Swaps in a minibinder against an antibiotic biosynthesis monooxygenase

The target is an antibiotic biosynthesis monooxygenase from Nocardioides immobilis.

Target sequence: MSSPTPPEAPRTVSRGAASEAERVPALVGGGSSAAHQPRAHRRALDAHSSQGRNGMSVLVMVTITPKPECLDELTEKLQSAISAFHAEPGCDLYALHRTEDQIVAIERWRDADAFRAHQGGDAARSGAAMMAGKLARSPELQLLQALPAGDPAKGAVRP

Starting minibinder: SLKEKLQEAMIDLILALAEAEPDEEGEAEAIATKDGFHLTPKKFKIGSKLSIVEDEDGDYYIKIE

Co-folded model of the target and the binder:
């Protein structure tokens, strides 16, 4: 537990190197100040031992908007990288889709630890480097909550 | 770099949402500048779109929609 974060204080939100204050240090309490809380402070406390506890998968939709002239190139590069992503521990799903001008990935990671390891891993860094300078907008991430229903083969994103 | 630390913070926000109760919301937006990070109020919840963007002055921030 080495300094993964200061016990309860860290301002993990975006506070970088300037000082420890750049983590989301927050006084628990007042309503609107809750947004400055580190990772929804109360929830983080309950998830203290959450690595195995949150056995809940992390389902994320990632939208990538290439510059128009780079769309086909990035599509091919991302498709070529898929095997590396699938080989990562805890990758339950990494499925690429596209529209006329965007590439959309649906990702499911076994738990929060797997998702964080992916984000810090070599394959993800190589992907980000491949996209540098080629996007019309930064990648957008959305956490999704799965709503399984009906036939698991049809109504769930990877059981 | 400040951008990399901001990216790490965005991942922390995503994971905090994954641990949140369904009816809970957070409120945060962070801006990385040459002088450090600044937080501004911004609501976010499950389904919010998070990205890291650069403004006209070259400062980075987490955009929440």

Every structure and effect on binding described here is a computed prediction rather than a measurement.

Mutant 1. Changing the binder's leucine 2 to isoleucine and leucine 50 to glutamate has a negative predicted effect. Leu2, at the amino terminus, has no lasting contact with the target, whereas Leu50, in the third strand, forms a backbone hydrogen bond with the target's Leu141. The mutant cannot be placed reliably on the target. A charge at a normally greasy strand position is the likelier cause, though the swaps are not separated. The starting design remains the reference.

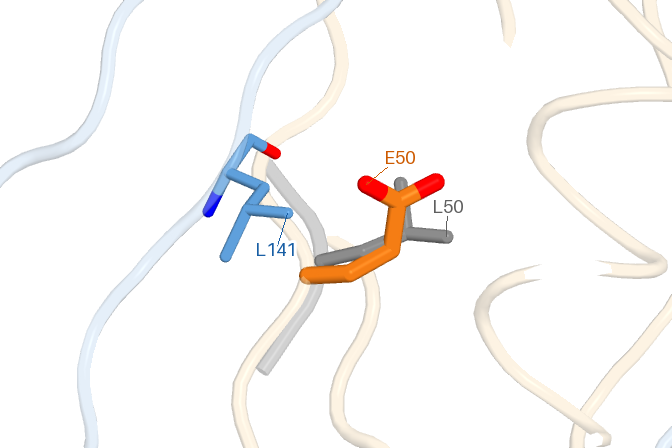
Leucine 50 to glutamate, overlaid on the earlier pose beside the target's Leu141, with the old side chain gray, the new one orange and the target blue. In every panel, a dashed line is a polar contact in that particular model; the discussion ignores those that don't recur across predictions.

Mutant 2. Leucine 50 to phenylalanine, on its own, gives a predicted gain. The binder settles into a different pose, but Phe50 keeps the same backbone bond to the target's Leu141, so that contact does not explain the gain. Perhaps the larger hydrophobic side chain supports the strand better as it pairs with the target. This mutant becomes the reference.

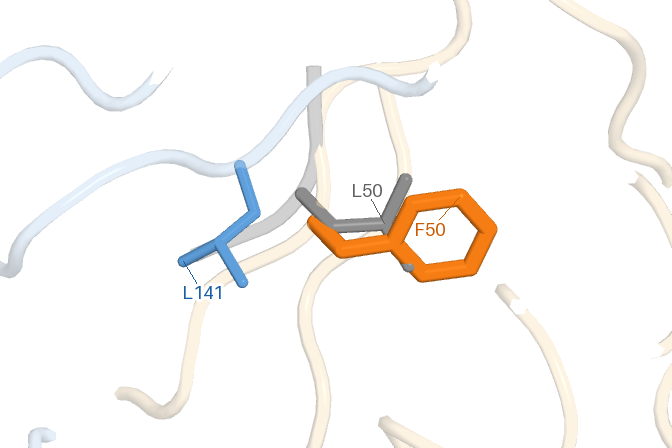
Leucine 50 to phenylalanine, with the target's Leu141.

Mutant 3. With glutamate 4 to aspartate and alanine 18 to valine, both in the binder's helix, the predicted effect is positive. Glu4 has no regular partner, but Asp4 forms a salt bridge with the target's Arg125. Ala18 rests against the target's Leu143, and the bulkier valine reaches Met56 as well, covering more nonpolar surface. As the binder shifts, its Glu19 also meets Met56 and its Ala20 makes a backbone hydrogen bond to the target's Gln145. Either swap could be responsible, and both enter the reference.

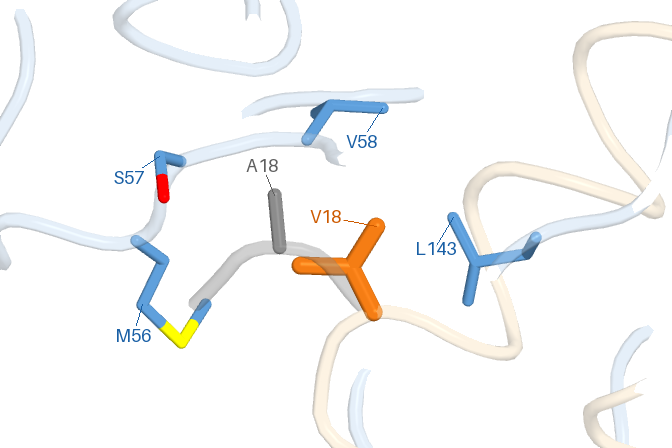
Alanine 18 to valine, among the target's Met56, Ser57, Val58 and Leu143.

Mutant 4. Glutamate 19 to aspartate, together with phenylalanine 50 to leucine, brings a predicted loss. In the loop after the helix, Asp19 keeps the glutamate's contact with the target's Met56 and adds one with Arg53. Leu50 retains the backbone bond to the target's Leu141, which the binder's Met10 now touches in a shifted pose. Since leucine has already fared worse than phenylalanine at 50, that reversal is the natural suspect. Neither swap is kept.

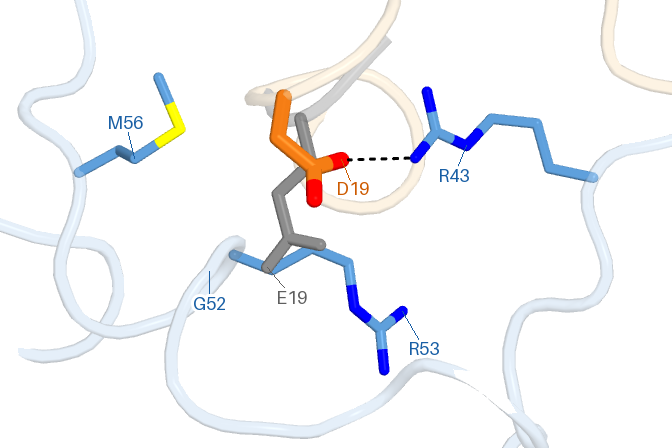
Glutamate 19 to aspartate, with the old binder overlaid on the new pose, near the target's Arg43, Gly52, Arg53 and Met56.

Mutant 5. For leucine 6 to serine, in the helix, the predicted effect is negative. Neither side chain engages the target. The binder moves somewhat and its Glu19 picks up the target's His48, which does not account for a loss. Serine is small, polar and a poorer helix former, so it may weaken the binder's own fold. Leu6 stays.

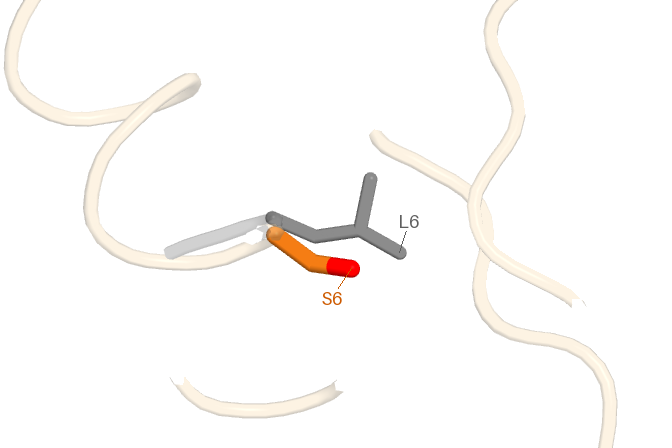
Leucine 6 to serine, with the old binder overlaid on the new pose and no target residue close enough to draw.

Mutant 6. Swapping lysine 5 to arginine and serine 48 to glutamine produces a large predicted loss. Helix position 5 stays positively charged and out of contact. Position 48, in the loop leading into the third strand, only grazes the target's Leu141, Gln142 and Leu143 with either side chain. Yet the binder docks differently. The contacts offer no explanation, although a longer side chain might disturb the loop. The reference is unchanged.

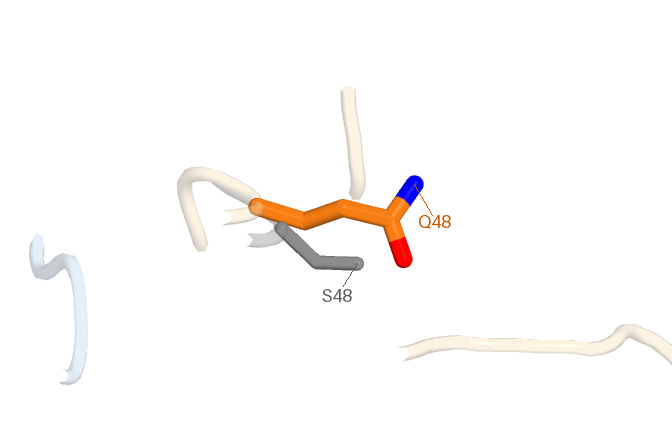
Serine 48 to glutamine, with the old binder overlaid on the new pose and no target residue in range.

Mutant 7. A predicted loss follows from lysine 49 to glutamine. Both residues lie against the target's Gln142 from the third strand, but the overall pose changes. The swap removes a positive charge from a strand that runs past the target's Glu140, so weaker electrostatic attraction is possible, although Lys49 shows no salt bridge. The lysine is retained.

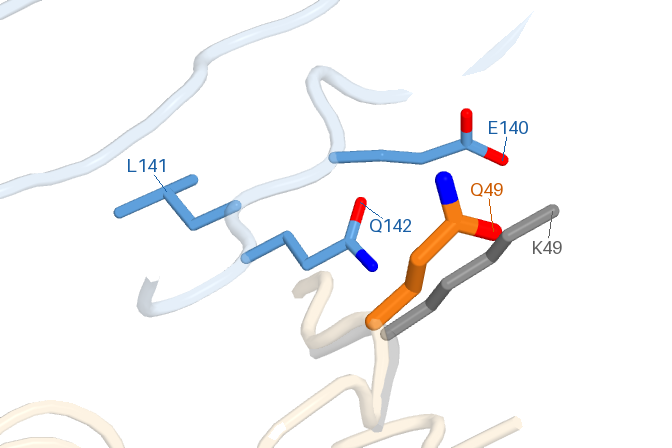
Lysine 49 to glutamine, with the old binder overlaid on the new pose, alongside the target's Glu140, Leu141 and Gln142.

Mutant 8. When phenylalanine 50 goes to histidine and serine 51 to leucine, the predicted effect is strongly negative. In the reference, Phe50 bonds to the backbone of the target's Leu141 and Ser51 sits against its Glu140; the mutant has no trustworthy docking arrangement. Histidine keeps a ring but makes it polar, while leucine brings nonpolar bulk next to a carboxylate. Either could upset the strand pairing, and both are dropped.

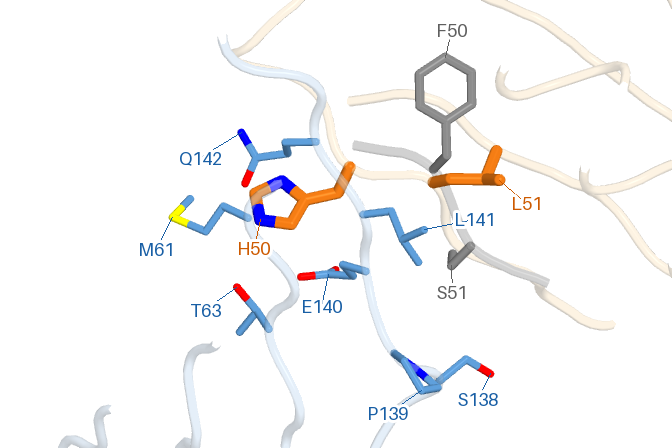
Phenylalanine 50 to histidine and serine 51 to leucine, overlaid on the earlier pose, by the target's Met61, Thr63 and Ser138 through Gln142.

Mutant 9. Glutamate 25 to isoleucine with phenylalanine 50 to leucine comes out as a predicted loss. Loop position 25 has no consistent target partner before or after. As in mutant 4, Leu50 holds the backbone bond to the target's Leu141, and the binder shifts so that its Met10 touches that residue. The repetition supports a preference for phenylalanine at 50, though Ile25 may contribute. The reference stands.

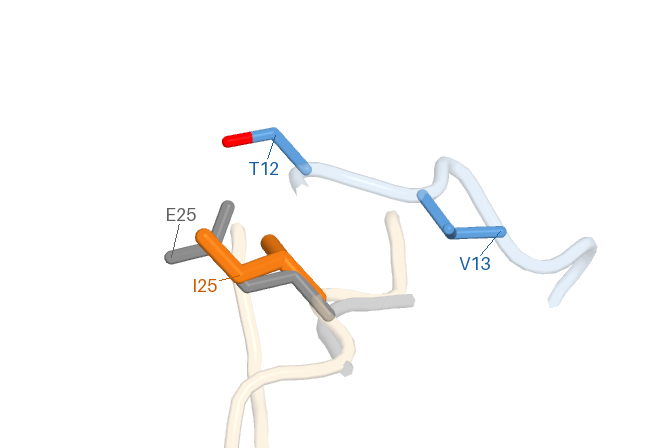
Glutamate 25 to isoleucine, with the old binder overlaid on the new pose, near the target's Thr12 and Val13.

Mutant 10. Combining isoleucine 11 to threonine with glutamate 19 to aspartate yields a predicted gain. Ile11, in the helix, leans on the target's Phe115 and Gln119. Threonine, similarly branched but carrying a hydroxyl, keeps both, adds Arg116 and hydrogen bonds to Gln119, while the binder's Gln7 gives up its own bond to that residue. Asp19 stays against the target's Met56 and, in the adjusted pose, forms a salt bridge with Arg53. Both swaps plausibly suit these partly polar surroundings, but neither can be credited alone. This is the new reference.

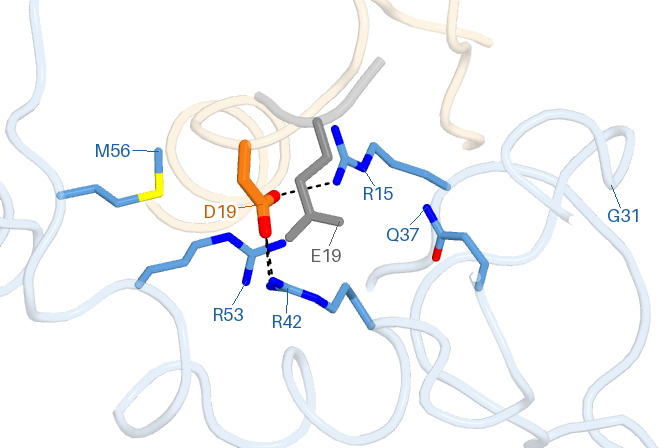
Glutamate 19 to aspartate, with target residues including Arg15, Arg42, Arg53 and Met56.

Mutant 11. Serine 48 to glutamine, now by itself, has a strongly negative predicted effect. Both side chains merely brush the target's Leu141 and Gln142. The binder shifts, bringing its Lys42 against the target's Glu8. This swap is thus enough for a large loss, although the contacts do not show why. Neighbouring Gly47 and Lys49 both meet the target's Gln142, so serine may help shape the loop that positions them. Ser48 is kept.

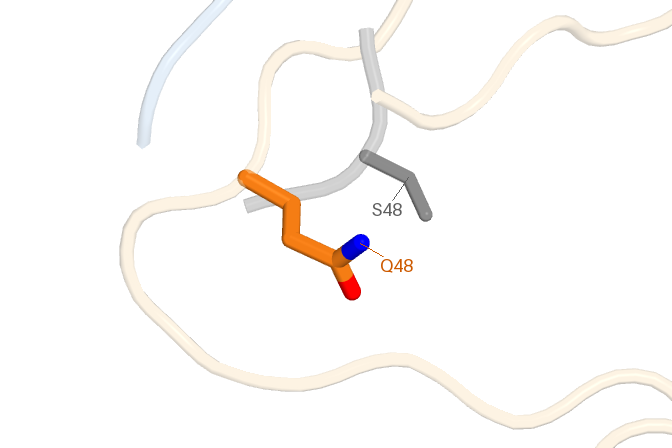
Serine 48 to glutamine, with no target residue near enough to show.

Mutant 12. The predicted effect of alanine 9 to methionine plus glutamate 65 to glutamine is negative. Helix position 9 remains off the interface. Glu65, ending the last strand, lies near the like-charged Glu140 of the target, and neutral Gln65 makes only slight contact there. The binder also moves, and its Leu17 and Val18 gain backbone hydrogen bonds to the target's Gln145. These changes look helpful, so the loss is unexplained and could come from either swap. Neither is carried forward.

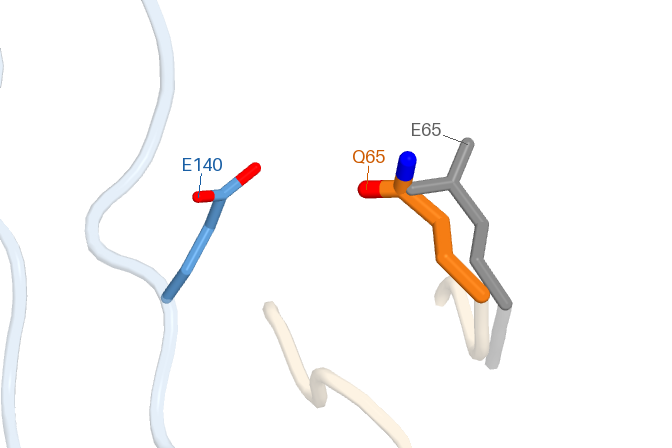
Glutamate 65 to glutamine, with the old binder overlaid on the new pose, beside the target's Glu140.

Mutant 13. Leucine 6 to alanine paired with serine 48 to glutamine results in a large predicted loss. Position 6 still makes no regular contact, position 48 still just skims the target's Leu141 and Gln142, and the binder adopts another pose. Gln48 alone costs heavily, so little can be learned about Ala6. The reference holds.

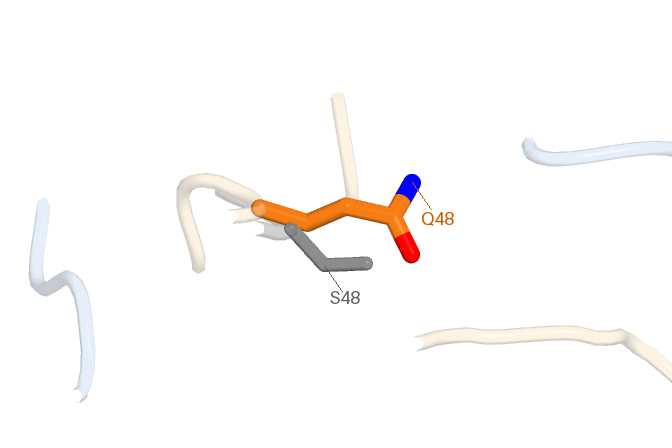
Serine 48 to glutamine, with the old binder overlaid on the new pose and no target residue drawn.

Mutant 14. Two adjacent helix swaps, alanine 16 to leucine and leucine 17 to alanine, give a large predicted loss. Leu16 gains a backbone hydrogen bond to the target's Arg43 where alanine has no partner. Leu17 lightly touches the target's Leu143 and Gln145, and Ala17 only the former. In the shifted pose the binder's Val18, Ile46 and Gly47 engage Leu143, but Leu15 leaves the target's Val58, and Asp19 loses both Arg53 and Met56. Moving the bulk by one position seems to reseat the end of the helix unfavorably. Both swaps are discarded.

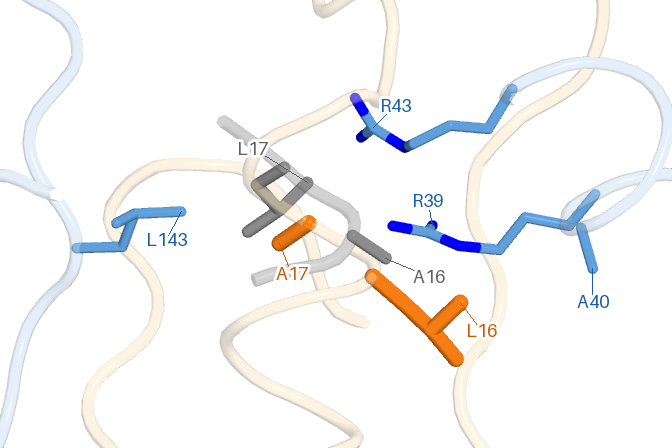
Alanine 16 to leucine and leucine 17 to alanine, with the old binder overlaid on the new pose, near the target's Arg39, Ala40, Arg43 and Leu143.

Mutant 15. With methionine 10 to phenylalanine and alanine 20 to lysine, the predicted effect is negative. In the helix, Met10 only grazes the target's Gln119 and Leu141, while Phe10 sits firmly against Leu141. In the following loop, Lys20 lacks the alanine's backbone bond to the target's Gln145. The binder shifts: Val18 and Ile46 gain the target's Leu143, and Pro22 gains Gln145. However, Thr11 loses its hydrogen bond to Gln119, and Leu15 and Asp19 part from the target's Val58 and Met56, respectively. The trade appears poor, and the reference stays.

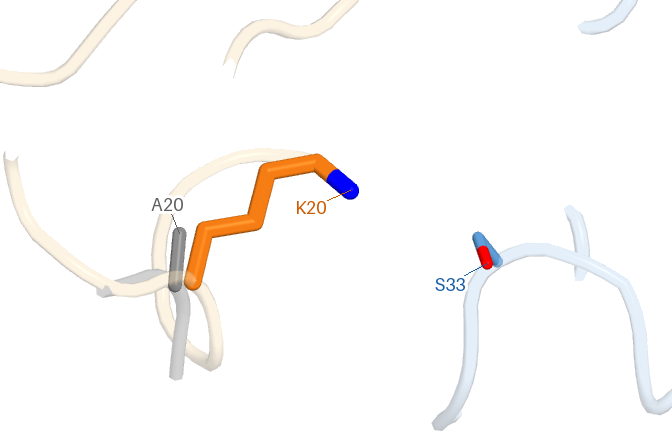
Alanine 20 to lysine, with the old binder overlaid on the new pose, near the target's Ser33.

Mutant 16. A large predicted loss accompanies methionine 10 to phenylalanine with alanine 28 to glutamine. Position 28, in the first strand, is out of contact either way. Phe10 again presses against the target's Leu141, and the binder's Thr11 again loses its bond to the target's Gln119, even as the shift lets Asp4 pair with the target's Arg125. The rigid ring may displace the helix, and Gln28 may add strain within the binder. Neither swap survives.

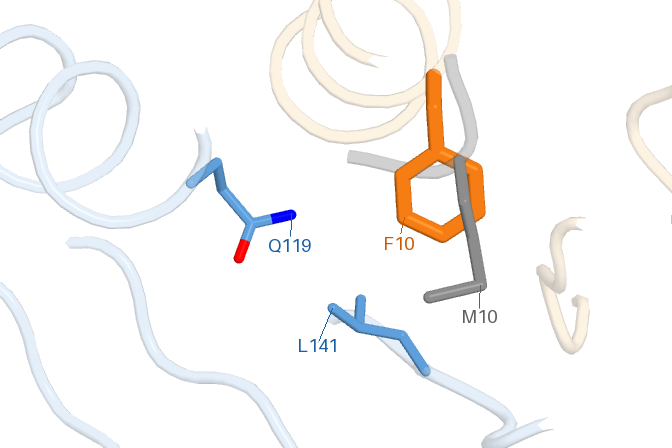
Methionine 10 to phenylalanine, with the target's Gln119 and Leu141.

Mutant 17. Taken alone, alanine 20 to lysine is a predicted loss. This time the backbone bond to the target's Gln145 persists. With the binder displaced, its Val18 gains the target's Arg53 and Leu143, and its Pro22 meets Gln145, but Asp19 comes off the target's Met56. That last change also occurs in mutant 15, suggesting that a long, charged side chain at 20 unsettles its neighbour. Ala20 remains.

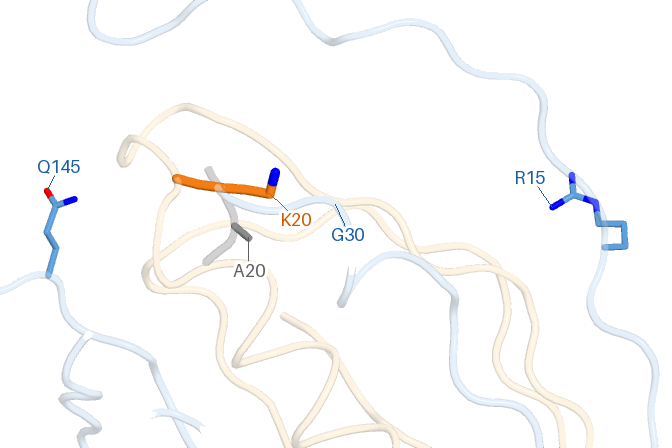
Alanine 20 to lysine, near the target's Arg15, Gly30 and Gln145.

Mutant 18. Alanine 28 to glutamine and tyrosine 61 to glutamate together have a negative predicted effect. These positions, in the first and last strands, have no stable target contact before or after. The binder shifts, and its Leu17 and Val18 gain backbone bonds to the target's Gln145, as in mutant 12. Nothing here explains the loss, which may reflect poorer packing within the binder. The reference is retained.

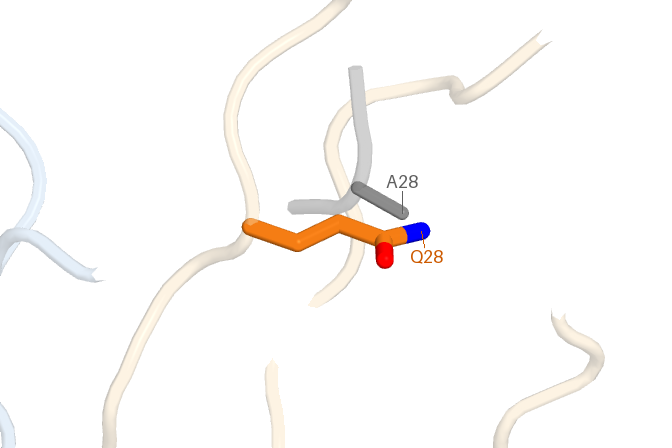
Alanine 28 to glutamine, with no target residue within drawing distance.

Mutant 19. Methionine 10 to phenylalanine, joined by isoleucine 52 to leucine, leads to a predicted loss. Leu52 preserves the isoleucine's backbone bond to the target's Ser138, but the binder moves, and Ser51 trades its contact with the target's Glu140 for a hydrogen bond to the backbone of Pro139. Phe10 once more contacts the target's Leu141 while Thr11 loses its bond to Gln119. That pattern recurs in all three Phe10 mutants and points to the ring, although it is never tested alone. Neither swap is adopted.

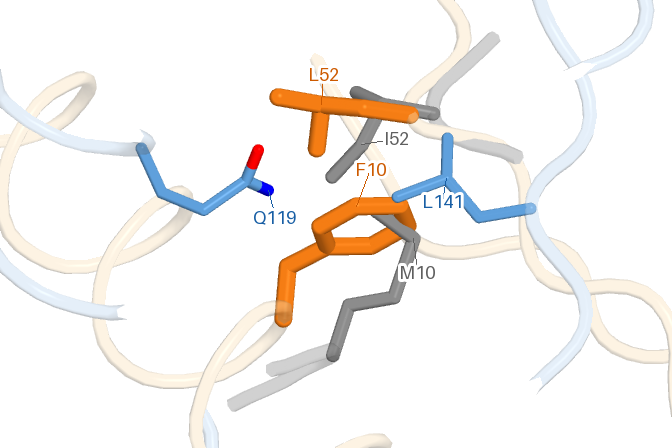
Methionine 10 to phenylalanine and isoleucine 52 to leucine, with the target's Gln119 and Leu141.

The best design overall is mutant 10, a large predicted gain over the start, with a confidently modelled interface. It carries Asp4, Thr11, Val18, Asp19 and Phe50.

Final sequence: SLKDKLQEAMTDLILALVDAEPDEEGEAEAIATKDGFHLTPKKFKIGSKFSIVEDEDGDYYIKIE

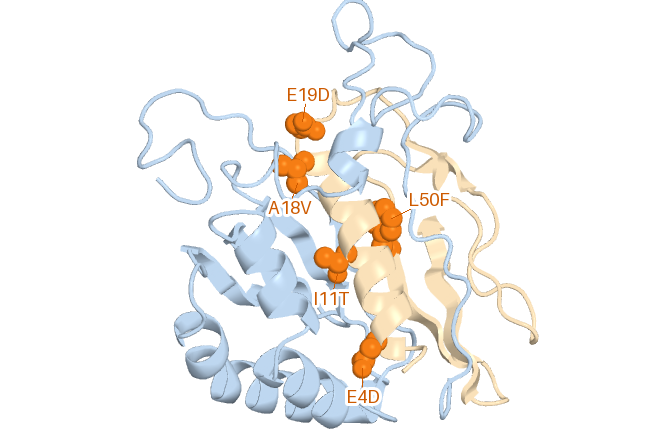
The final complex, with the target pale blue, the binder pale orange and the side chains that differ from the start as orange spheres.

The predictions favor a binder that meets this target with both a strand and a helix. Along the strand and its entry loop, binder positions 47, 50 and 52 make backbone hydrogen bonds to the target's Gln142, Leu141 and Ser138. Phenylalanine is preferred over leucine at 50, lysine over glutamine at 49, and serine strongly over glutamine at 48, while Ser51 rests against the target's Glu140. Both mutants with a polar or charged residue at 50, each carrying a second swap, lack a reliable pose.

On the helix, the favored design puts hydrophobic side chains at 14, 15 and 18: Ile14 against the target's Phe115, Leu141 and Leu143, Leu15 against Val58, Ala112, Phe115 and Arg116, and Val18 against Met56. Polar residues flank them, with Thr11 hydrogen bonding to the target's Gln119, and Asp12 and Asp19 pairing with its Arg116 and Arg53. The bridge from Asp4 to the target's Arg125 comes and goes, and is absent from the final interface.

The predictions argue against lysine at 20 and serine at 6 and, less directly, against phenylalanine at 10 or moving the leucine from 17 to 16. They do not reward added contacts that cost the helix its existing ones, and a residue that hardly meets the target, such as Ser48, can still matter greatly.